# A nanobody on the helical face of ComFB

The surface this nanobody covers on ComFB, a competence protein from Bacillaceae, is largely helical. Acidic side chains lie among hydrophobic ones, and a glycine leaves a stretch of helix backbone exposed.

Target sequence: MAIHNVMEEVVKGIITDQLDHLHLSCKCERCQEDILALSLNKVTPRYIVNDSRQPLVKAKYMIDRQEQANIVAVVAQAAALVSANKRCSHIQ

Starting nanobody: QVQLVESGGGLVQAGDSLTLSCAASGRPLFLRSMGWFRQHPGKEREFVASIRVYYDNTYYADSVKGRFTISRDDVKNMVYLQMNSLKPEDTAVYYCAASKKTPRLDYADEADYWGQGTQVTVSS

Predicted structure:
């Protein structure tokens, strides 16, 4: 039995869906990880106790439209911060 | 940067069931889709099934609908193919594939990563 924050998968999904719309200076994995970390620190965590993958998968898709829109906004803010403060060594 | 490893292939009789597994390792964090393709002897790889990472969207080739089920463990980055009611025509090398580009992996040229393949043989 494991305790898991389902917002990790929710935010990862939103980042991947929004990546081309965020106008990032760099889309590398390090920048995406920084966006993920910043976003997770600004969303309310949703911990569950998970004895089965089925309940975890369904729980993460029960985010209402307002909460999803709020998470998109958090991701956009995180992307702006990462673009202004890149830690990656990629060219640009 | 992403390695895909298949397992679960083997020899079975027609009508049997088999589950294939695919483990994604390395840095699979932002894959958009994963799926299964198969290659019959002398043929090109053909689409079998795919699943959107972090979502419930699944897609199937007409030849396997109703018999095969794809599923995913997003936390462990595992993809499974449950194959029921196997036929001799299902005999092929099955390949796990993943894409960073598309949420629906239907064509082999959309895949960014491939596994080594696992043989499935269905005898009559």
């Amino acid at each position: 039995m494991a305790i898991h924050n389902v917002m990790e998968e929710v935010v990862k999904g939103i980042i991947t869906d929004q990546l081309d719309h965020l106008h990032l200076s760099c889309k590398c994995e390090r920048c995406q990880e920084d966006i993920l970390a910043l976003s997770l620190n600004k969303v309310t965590p949703r911990y569950i106790v998970n004895d089965s993958r089925q309940p975890l998968v369904k729980a993460k898709y029960m985010i209402d439209r307002q909460e999803q829109a709020n998470i998109v906004a958090v991701v956009a803010q995180a992307a702006a911060l990462v673009s202004a403060n890149k830690r990656c060594s990629h060219i640009q | 940067q992403v390695q895909l490893v298949e397992s679960g292939g083997g020899l079975v009789q027609a009508g049997d069931s088999l589950t294939l597994s695919c483990a994604a390792s390395g840095r699979p964090l932002f894959l958009r889709s994963m799926g299964w393709f198969r290659q019959h002897p002398g043929k090109e790889r053909e689409f079998v099934a795919s699943i959107r990472v972090y979502y419930d969207n699944t897609y199937y080739a007409d030849s396997v609908k109703g018999r095969f089920t794809i599923s995913r463990d997003d936390v462990k980055n595992m993809v499974y193919l449950q194959m029921n009611s196997l036929k001799p025509e299902d005999t092929a090398v099955y390949y796990c594939a993943a894409s960073k580009k598309t949420p629906r992996l239907d064509y082999a040229d959309e895949a960014d990563y491939w596994g080594q393949g696992t043989q499935v043989t269905v005898s009559s």

All structures and effects on binding described here come from computer prediction, with none measured in a laboratory. Residues are numbered sequentially along each chain, without an antibody numbering scheme.

At the start, the binder's CDR1 loop sets Leu29 and Phe30 against the helices, while its Arg27 forms salt bridges with target Glu29 and Glu33. In CDR2, Tyr54 and Tyr55 cover target Gly13, and Arg52 pairs with target Asp17. Every swap is in the binder and is made on the best design so far.

## The aromatic side chains of CDR1 and CDR2

What does Tyr54→Gln/Tyr55→Arg do? The modelled interaction gets weaker. Binder Tyr54 lies against target Glu9, Lys12 and Gly13, while Tyr55 covers target Gly13 and hydrogen-bonds to Asp17. Flexible polar side chains may cover this surface less well than rings, but the variant cannot be placed reliably enough to tell.

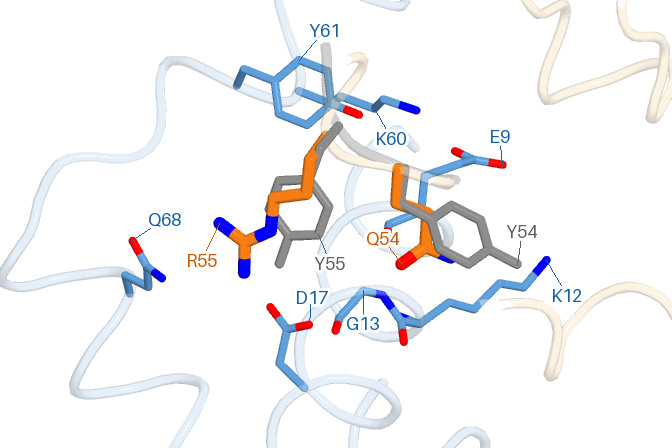
Tyr54→Gln/Tyr55→Arg laid onto the earlier pose near target Glu9, Lys12, Gly13 and Asp17, with old side chains gray, new ones orange and target residues blue. Here and below, any dashes link polar atoms that lie close in one sampled model; the text counts only contacts that most of the models share.

How does Phe30→Trp/Arg32→His/Tyr55→Phe fare? Predicted affinity is lower, and the binding pose is uncertain. Binder Phe30 nestles among target Ile15, Thr16 and Gln32, where tryptophan may be too bulky. Phenylalanine at 55 lacks tyrosine's hydrogen-bonding hydroxyl, and binder Arg32 only grazes target Thr16 and Asp17 before the swap.

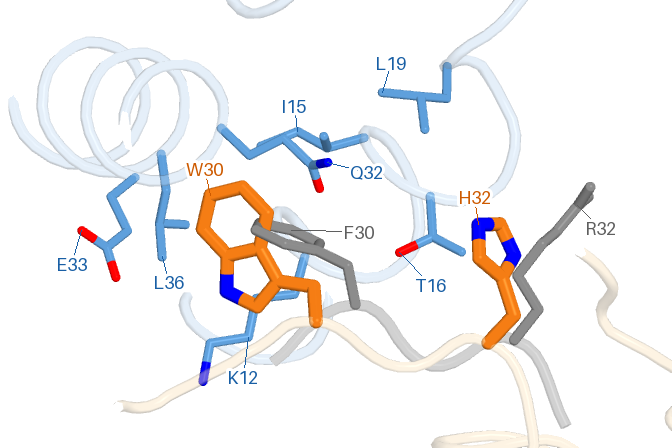
Phe30→Trp/Arg32→His beside target Ile15, Thr16, Gln32 and Leu36.

What comes of Leu29→Phe/Phe30→Asp/Tyr54→Thr? The combination is computed to be unfavorable. It enlarges the side chain resting on target Lys12 and Glu33 and removes the rings at binder positions 30 and 54. No dependable pose emerges, though an aspartate is plausibly unwelcome beside hydrophobic target Ile15.

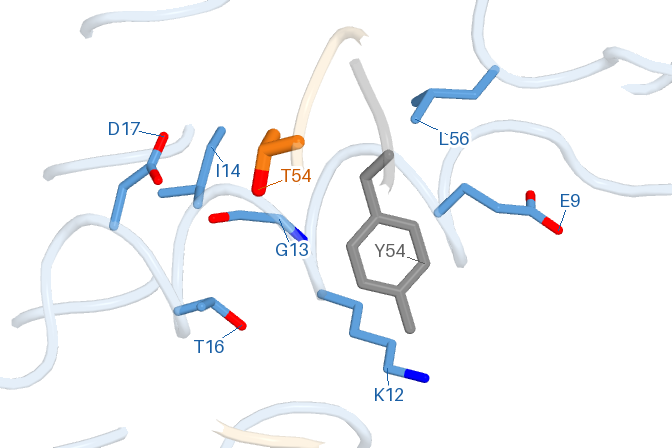
Tyr54→Thr with target Glu9, Lys12 and Gly13.

How does Leu29→Ile/Tyr54→Phe/Lys100→Gly compare? Predicted affinity is lower, so the starting design stays. The swaps reshape the side chain on target Lys12 and Glu33, take the hydroxyl from the ring near target Glu9, and remove a CDR3 lysine that just brushes target Glu29. Without a trustworthy pose, the cause remains open.

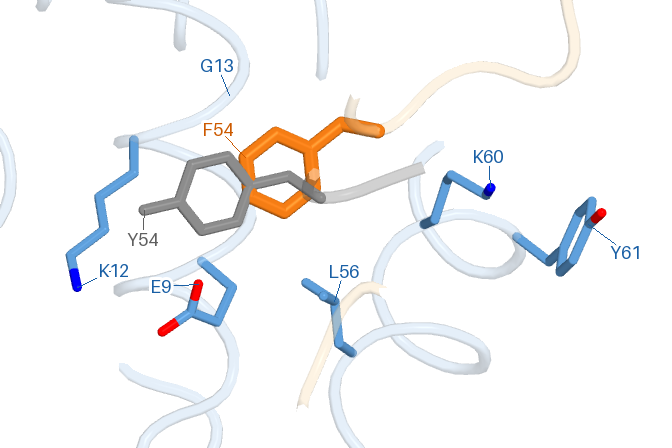
Tyr54→Phe near target Glu9, Lys12, Gly13 and Leu56.

What happens with Leu29→Ser/Tyr55→Trp/Lys101→Arg? The modelled interaction gets stronger, and all three swaps are carried forward. Binder Ser29 still touches target Lys12 but leaves Glu33, Trp55 lies on target Gly13, and position 101 has no lasting contact before or after. Binder Phe30 now reaches target Glu33 and Leu36, and framework Val75 meets target Leu56. The smaller serine may make room for Phe30, though these swaps share the credit.

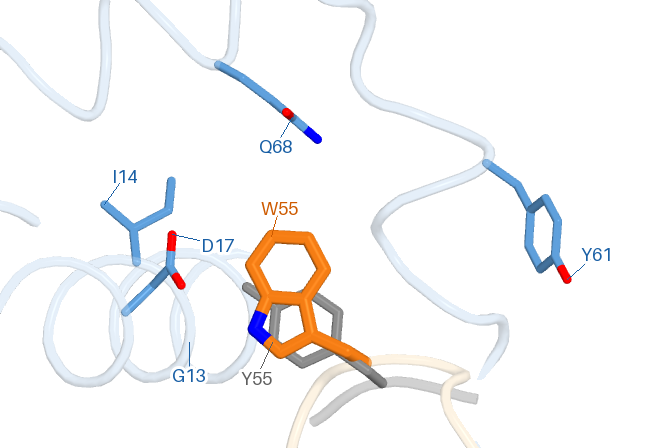
Tyr55→Trp beside target Gly13, Ile14 and Asp17.

## The salt bridges to target Asp17 and Glu29

What follows from Ser29→Leu/Arg52→Pro/Tyr54→Asn? Predicted affinity is much lower, with no reliable placement of the binder. Leucine returns to the position beside target Lys12, and the ring over target Glu9 and Gly13 is gone. Proline cannot replace arginine's salt bridge to target Asp17 and may also distort CDR2.

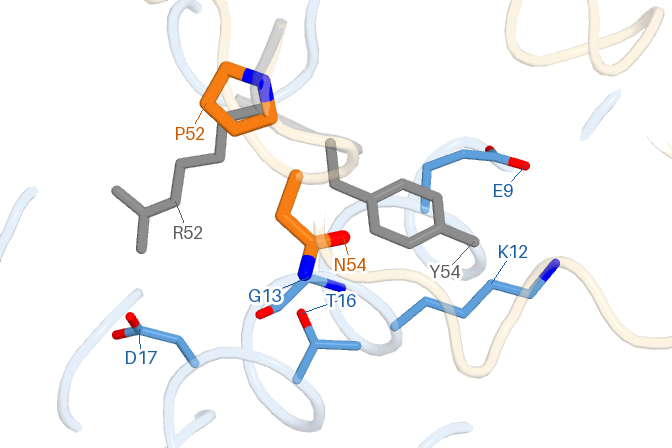
Arg52→Pro/Tyr54→Asn overlaid on the earlier pose, with target Glu9, Gly13 and Asp17.

What is the effect of Pro28→Thr/Lys100→Arg? The pair is computed to be favorable and joins the best design so far. Binder position 28 makes no persistent contact either way, and Arg100 keeps lysine's salt bridge to target Glu29. Elsewhere, binder Phe30 gains target Glu29 and Trp55 gains target Lys60, while Val75 leaves target Leu56. Removing proline might let CDR1 settle differently, but the contacts at the swapped positions do not explain the gain.

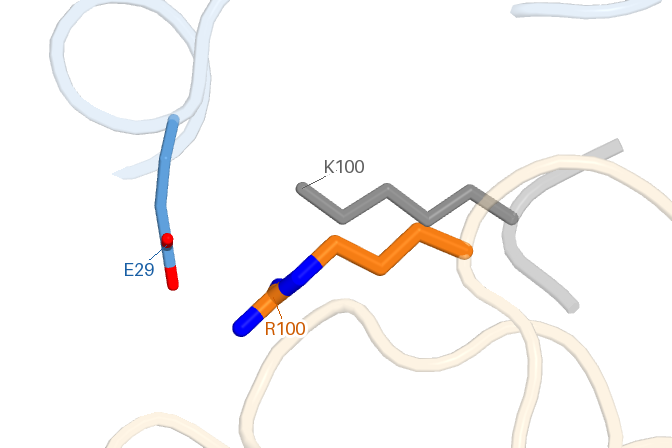
Lys100→Arg with target Glu29.

Where does Arg52→Asn/Tyr54→Asn/Arg100→Asn lead? The modelled interaction gets far weaker, and the pose is unresolved. Short, neutral asparagines cannot reproduce the arginines' salt bridges to target Asp17 and Glu29. The ring on target Glu9, Lys12 and Gly13 disappears too, so lost charge and lost packing may both contribute.

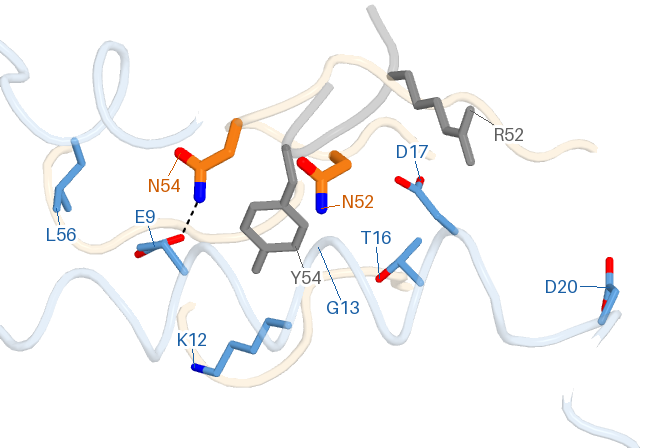
Arg52→Asn/Tyr54→Asn near target Glu9, Lys12, Gly13 and Asp17.

## The helix surfaces around target Gly13 and Ile15

How does Ser29→Leu/Trp55→Tyr/Ala108→Gly turn out? Predicted affinity is much lower. Binder Trp55 by now touches target Gly13, Ile14, Asp17 and Lys60 and makes a backbone hydrogen bond to Lys58. Tyrosine keeps only the packing and hydrogen bond that tryptophan makes at target Gly13. Binder Leu29 regains target Glu33 while Phe30 loses target Glu29, Glu33 and Leu36, suggesting that these neighbors compete for space. Binder position 108 has no steady contact in either form.

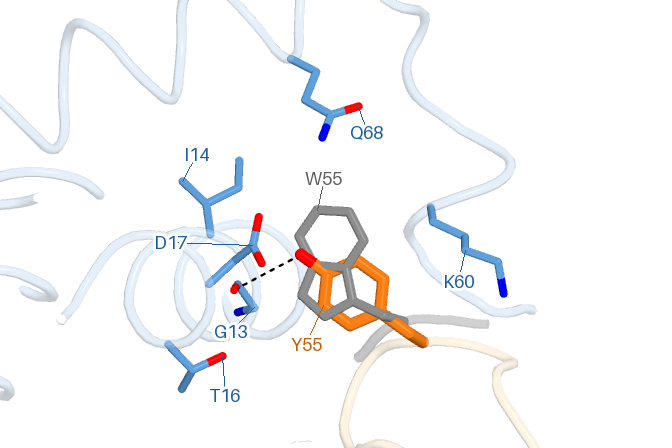
Trp55→Tyr among target Gly13, Ile14, Asp17 and Lys60.

What about Phe30→Leu/Arg32→Glu? This design is computed to be strongly unfavorable and has no convincing pose. Leucine offers less surface than phenylalanine to the patch around target Ile15 and Leu36. Binder Arg32 forms a salt bridge with target Asp20 in the best design so far, so glutamate probably turns attraction into repulsion.

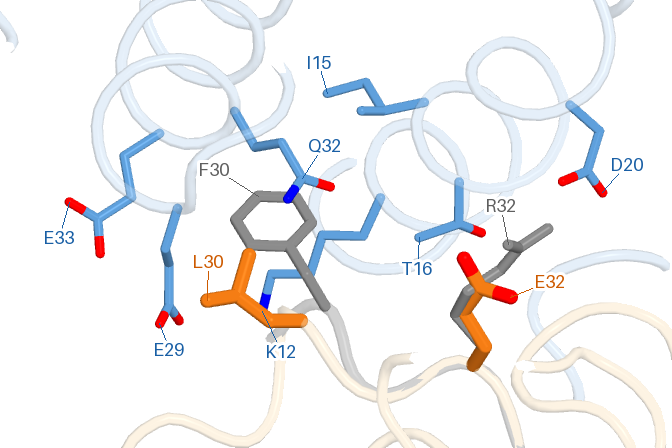
Phe30→Leu/Arg32→Glu laid onto the earlier pose beside target Ile15, Thr16, Asp20 and Gln32.

What does Arg52→Lys/Tyr54→Gln/Asp56→Glu bring? The modelled interaction gets much weaker, and the new contacts are uncertain. Charge is preserved at binder Arg52, which pairs with target Asp17, and at Asp56, which pairs with target Lys60 and hydrogen-bonds to Tyr61. Altered reach at either position could matter, as could losing the Tyr54 ring.

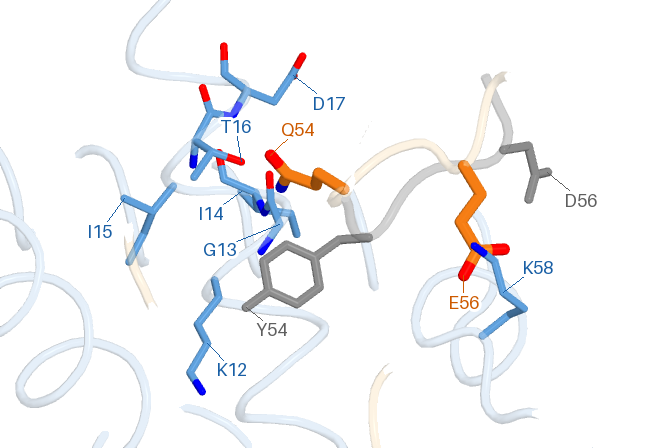
Tyr54→Gln/Asp56→Glu superimposed on the earlier pose, with target Lys12, Gly13, Asp17 and Lys58.

How does Val53→Pro/Trp55→Tyr perform? Predicted affinity is far lower, with no well-defined pose. Binder Val53 has no stable target contact, but proline could bend the loop that presents the aromatic rings. The same design gives up tryptophan's broad coverage of target Gly13, Ile14 and Asp17.

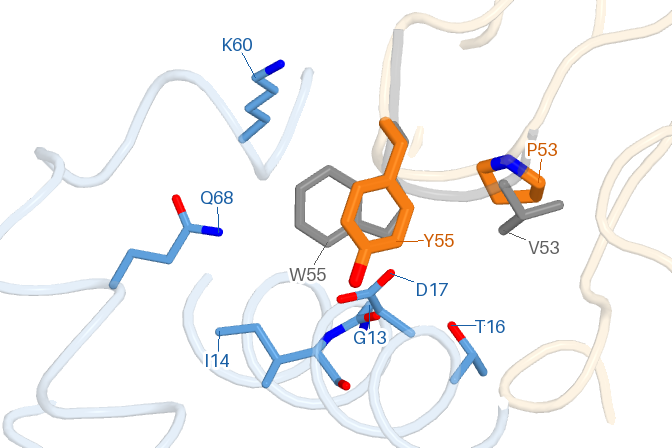
Val53→Pro/Trp55→Tyr on the earlier pose, near target Gly13, Ile14 and Asp17.

What does Ser29→Tyr do alone? The modelled interaction gets weaker. Tyrosine lies against target Lys12 and Glu33 but drops serine's hydrogen bond to Lys12, and binder Phe30 loses target Glu29. A new hydrogen bond from framework Lys76 to target Asn50 apparently does not compensate. Bulk at binder position 29 may hinder the neighboring ring.

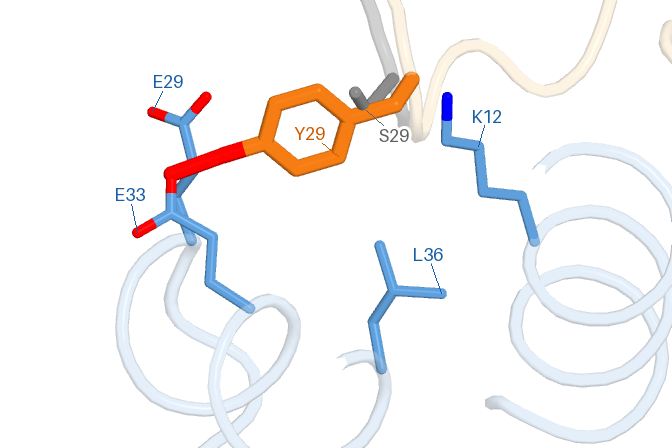
Ser29→Tyr with target Lys12, Glu29, Glu33 and Leu36.

And Trp55→Tyr by itself? It is computed to be strongly unfavorable, and the binder can no longer be placed with confidence. This isolates tryptophan's importance. Its larger ring system presumably spans the exposed backbone at target Gly13 and the adjoining Ile14 in a way tyrosine cannot.

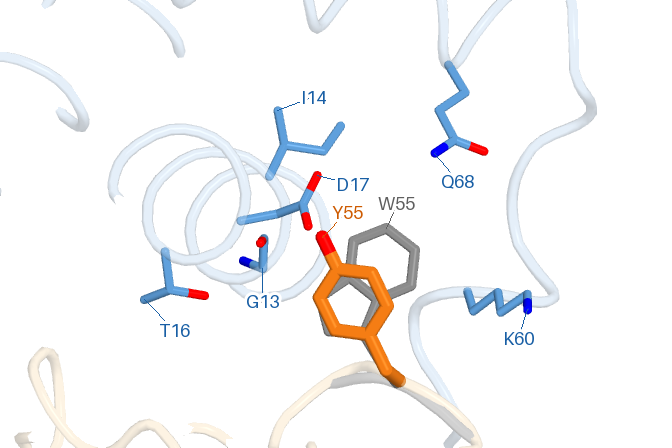
Trp55→Tyr overlaid on the earlier pose beside target Gly13, Ile14, Asp17 and Lys60.

What results from Phe30→His? Predicted affinity is much lower, and the pose is in doubt. Phenylalanine touches target Ile15 and Leu36 along with the surrounding Lys12, Thr16, Glu29, Gln32 and Glu33. Histidine is aromatic too, but smaller and more polar, which suggests that this patch needs a hydrophobic ring of suitable size.

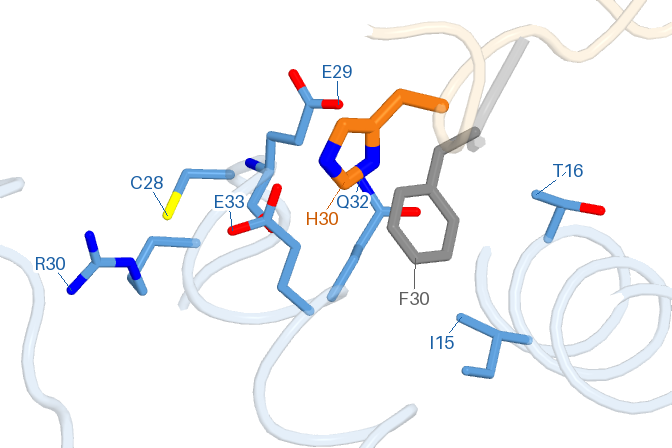
Phe30→His laid onto the earlier pose among target Ile15, Thr16, Gln32 and Glu33.

## The rims near target Gln54 and Asp20

How does Asp56→Gln fare? The modelled interaction gets stronger, and the swap is kept. The binder shifts, trading aspartate's contacts with target Lys60 and Tyr61 for a hydrogen bond to target Gln54 and packing against Gln54 and Val57. Binder Trp55 reaches target Leu56, while target Arg53 gains a salt bridge from framework Asp73 and a backbone-to-backbone hydrogen bond from framework Asp74. These gains appear to outweigh losing binder Ser29's hydrogen bond to target Lys12, Phe30's contact with target Glu29 and Val75's with target Glu9.

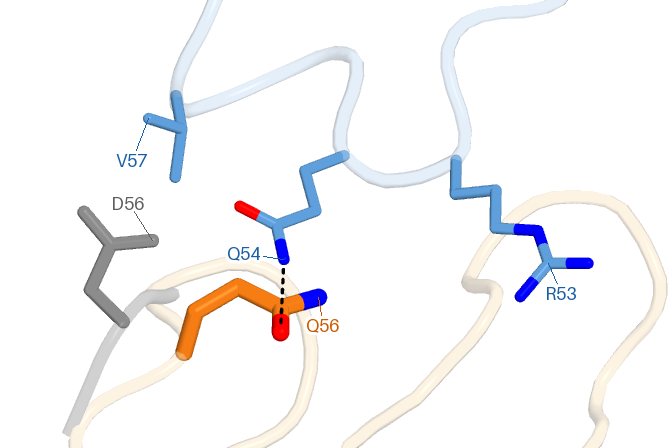
Asp56→Gln, with the old binder laid onto the new pose, beside target Arg53, Gln54 and Val57.

What happens with Trp55→Tyr/Gln56→Asp/Arg104→Lys? Predicted affinity is far lower. The pose moves, and tyrosine holds target Gly13 but misses Ile14 and Leu56. Binder Asp56 finds no steady partner, and position 104 has none before or after. Although binder Phe30 gains target Lys12, Arg32 loses target Thr16 and Asp20, and Asp73 stops packing against target Arg53. The CDR2 swaps may therefore affect how the whole binder sits.

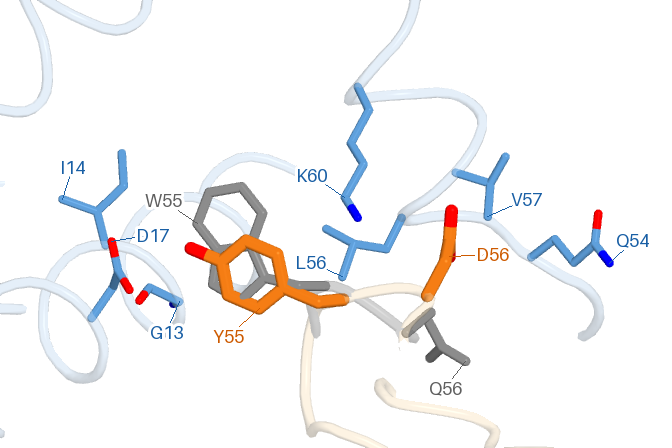
Trp55→Tyr/Gln56→Asp near target Gly13, Ile14, Gln54, Leu56 and Val57.

What comes of Ser29→Ala/Arg32→Gly? The pair is computed to be strongly unfavorable and yields no dependable pose. Alanine trims the side chain against target Lys12. Glycine removes the arginine that hydrogen-bonds to the backbone of target Thr16 and pairs with Asp20, and it may loosen CDR1. That is the larger chemical change, but its effect is not isolated.

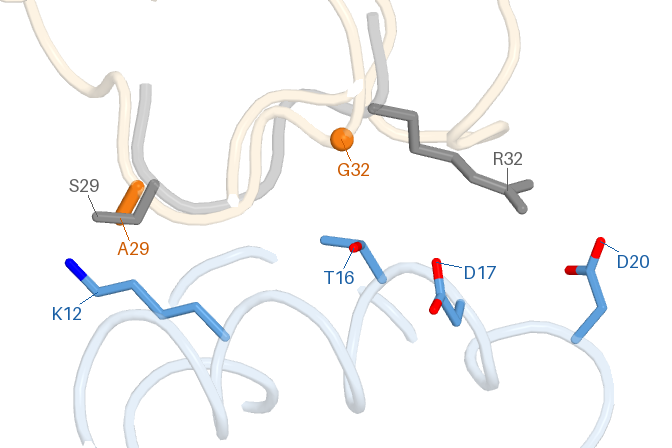
Ser29→Ala/Arg32→Gly with target Lys12, Thr16, Asp17 and Asp20.

## The whole interface

The best design overall carries Pro28→Thr/Leu29→Ser/Tyr55→Trp/Asp56→Gln/Lys100→Arg/Lys101→Arg. Its predicted affinity is far higher than the starting design's, and its interface is modelled with confidence.

Final sequence: QVQLVESGGGLVQAGDSLTLSCAASGRTSFLRSMGWFRQHPGKEREFVASIRVYWQNTYYADSVKGRFTISRDDVKNMVYLQMNSLKPEDTAVYYCAASRRTPRLDYADEADYWGQGTQVTVSS

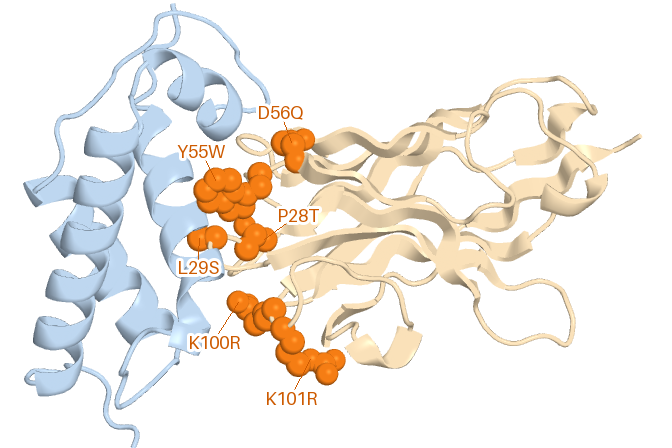
The whole final complex, with the target pale blue, the binder pale orange and side chains that differ from the start as orange spheres.

The predictions favor an aromatic core, with binder Phe30 against target Ile15 and Leu36, and Trp55 across target Gly13, Ile14 and Leu56. Single swaps support both choices. Binder Tyr54 extends this cover to target Glu9 and Lys12. Every design replacing it fares worse, though always with other swaps present.

Beside that core, the predictions prefer small, polar serine at binder position 29 and neutral glutamine at 56, in a pose that lets framework Asp73 and Asp74 engage target Arg53. Around it, binder arginines meet the target's acids: Arg27 with Glu33, Arg32 with Asp20, Arg52 with Asp17 and Arg100 with Glu29. Their individual contributions remain untested.

The predictions argue against a smaller ring at binder position 55, a polar side chain at 30, bulk at 29 and a return to aspartate at 56. With less certainty, they also discourage proline in CDR2 and removing or reversing the positive charges that face the target's acidic side chains.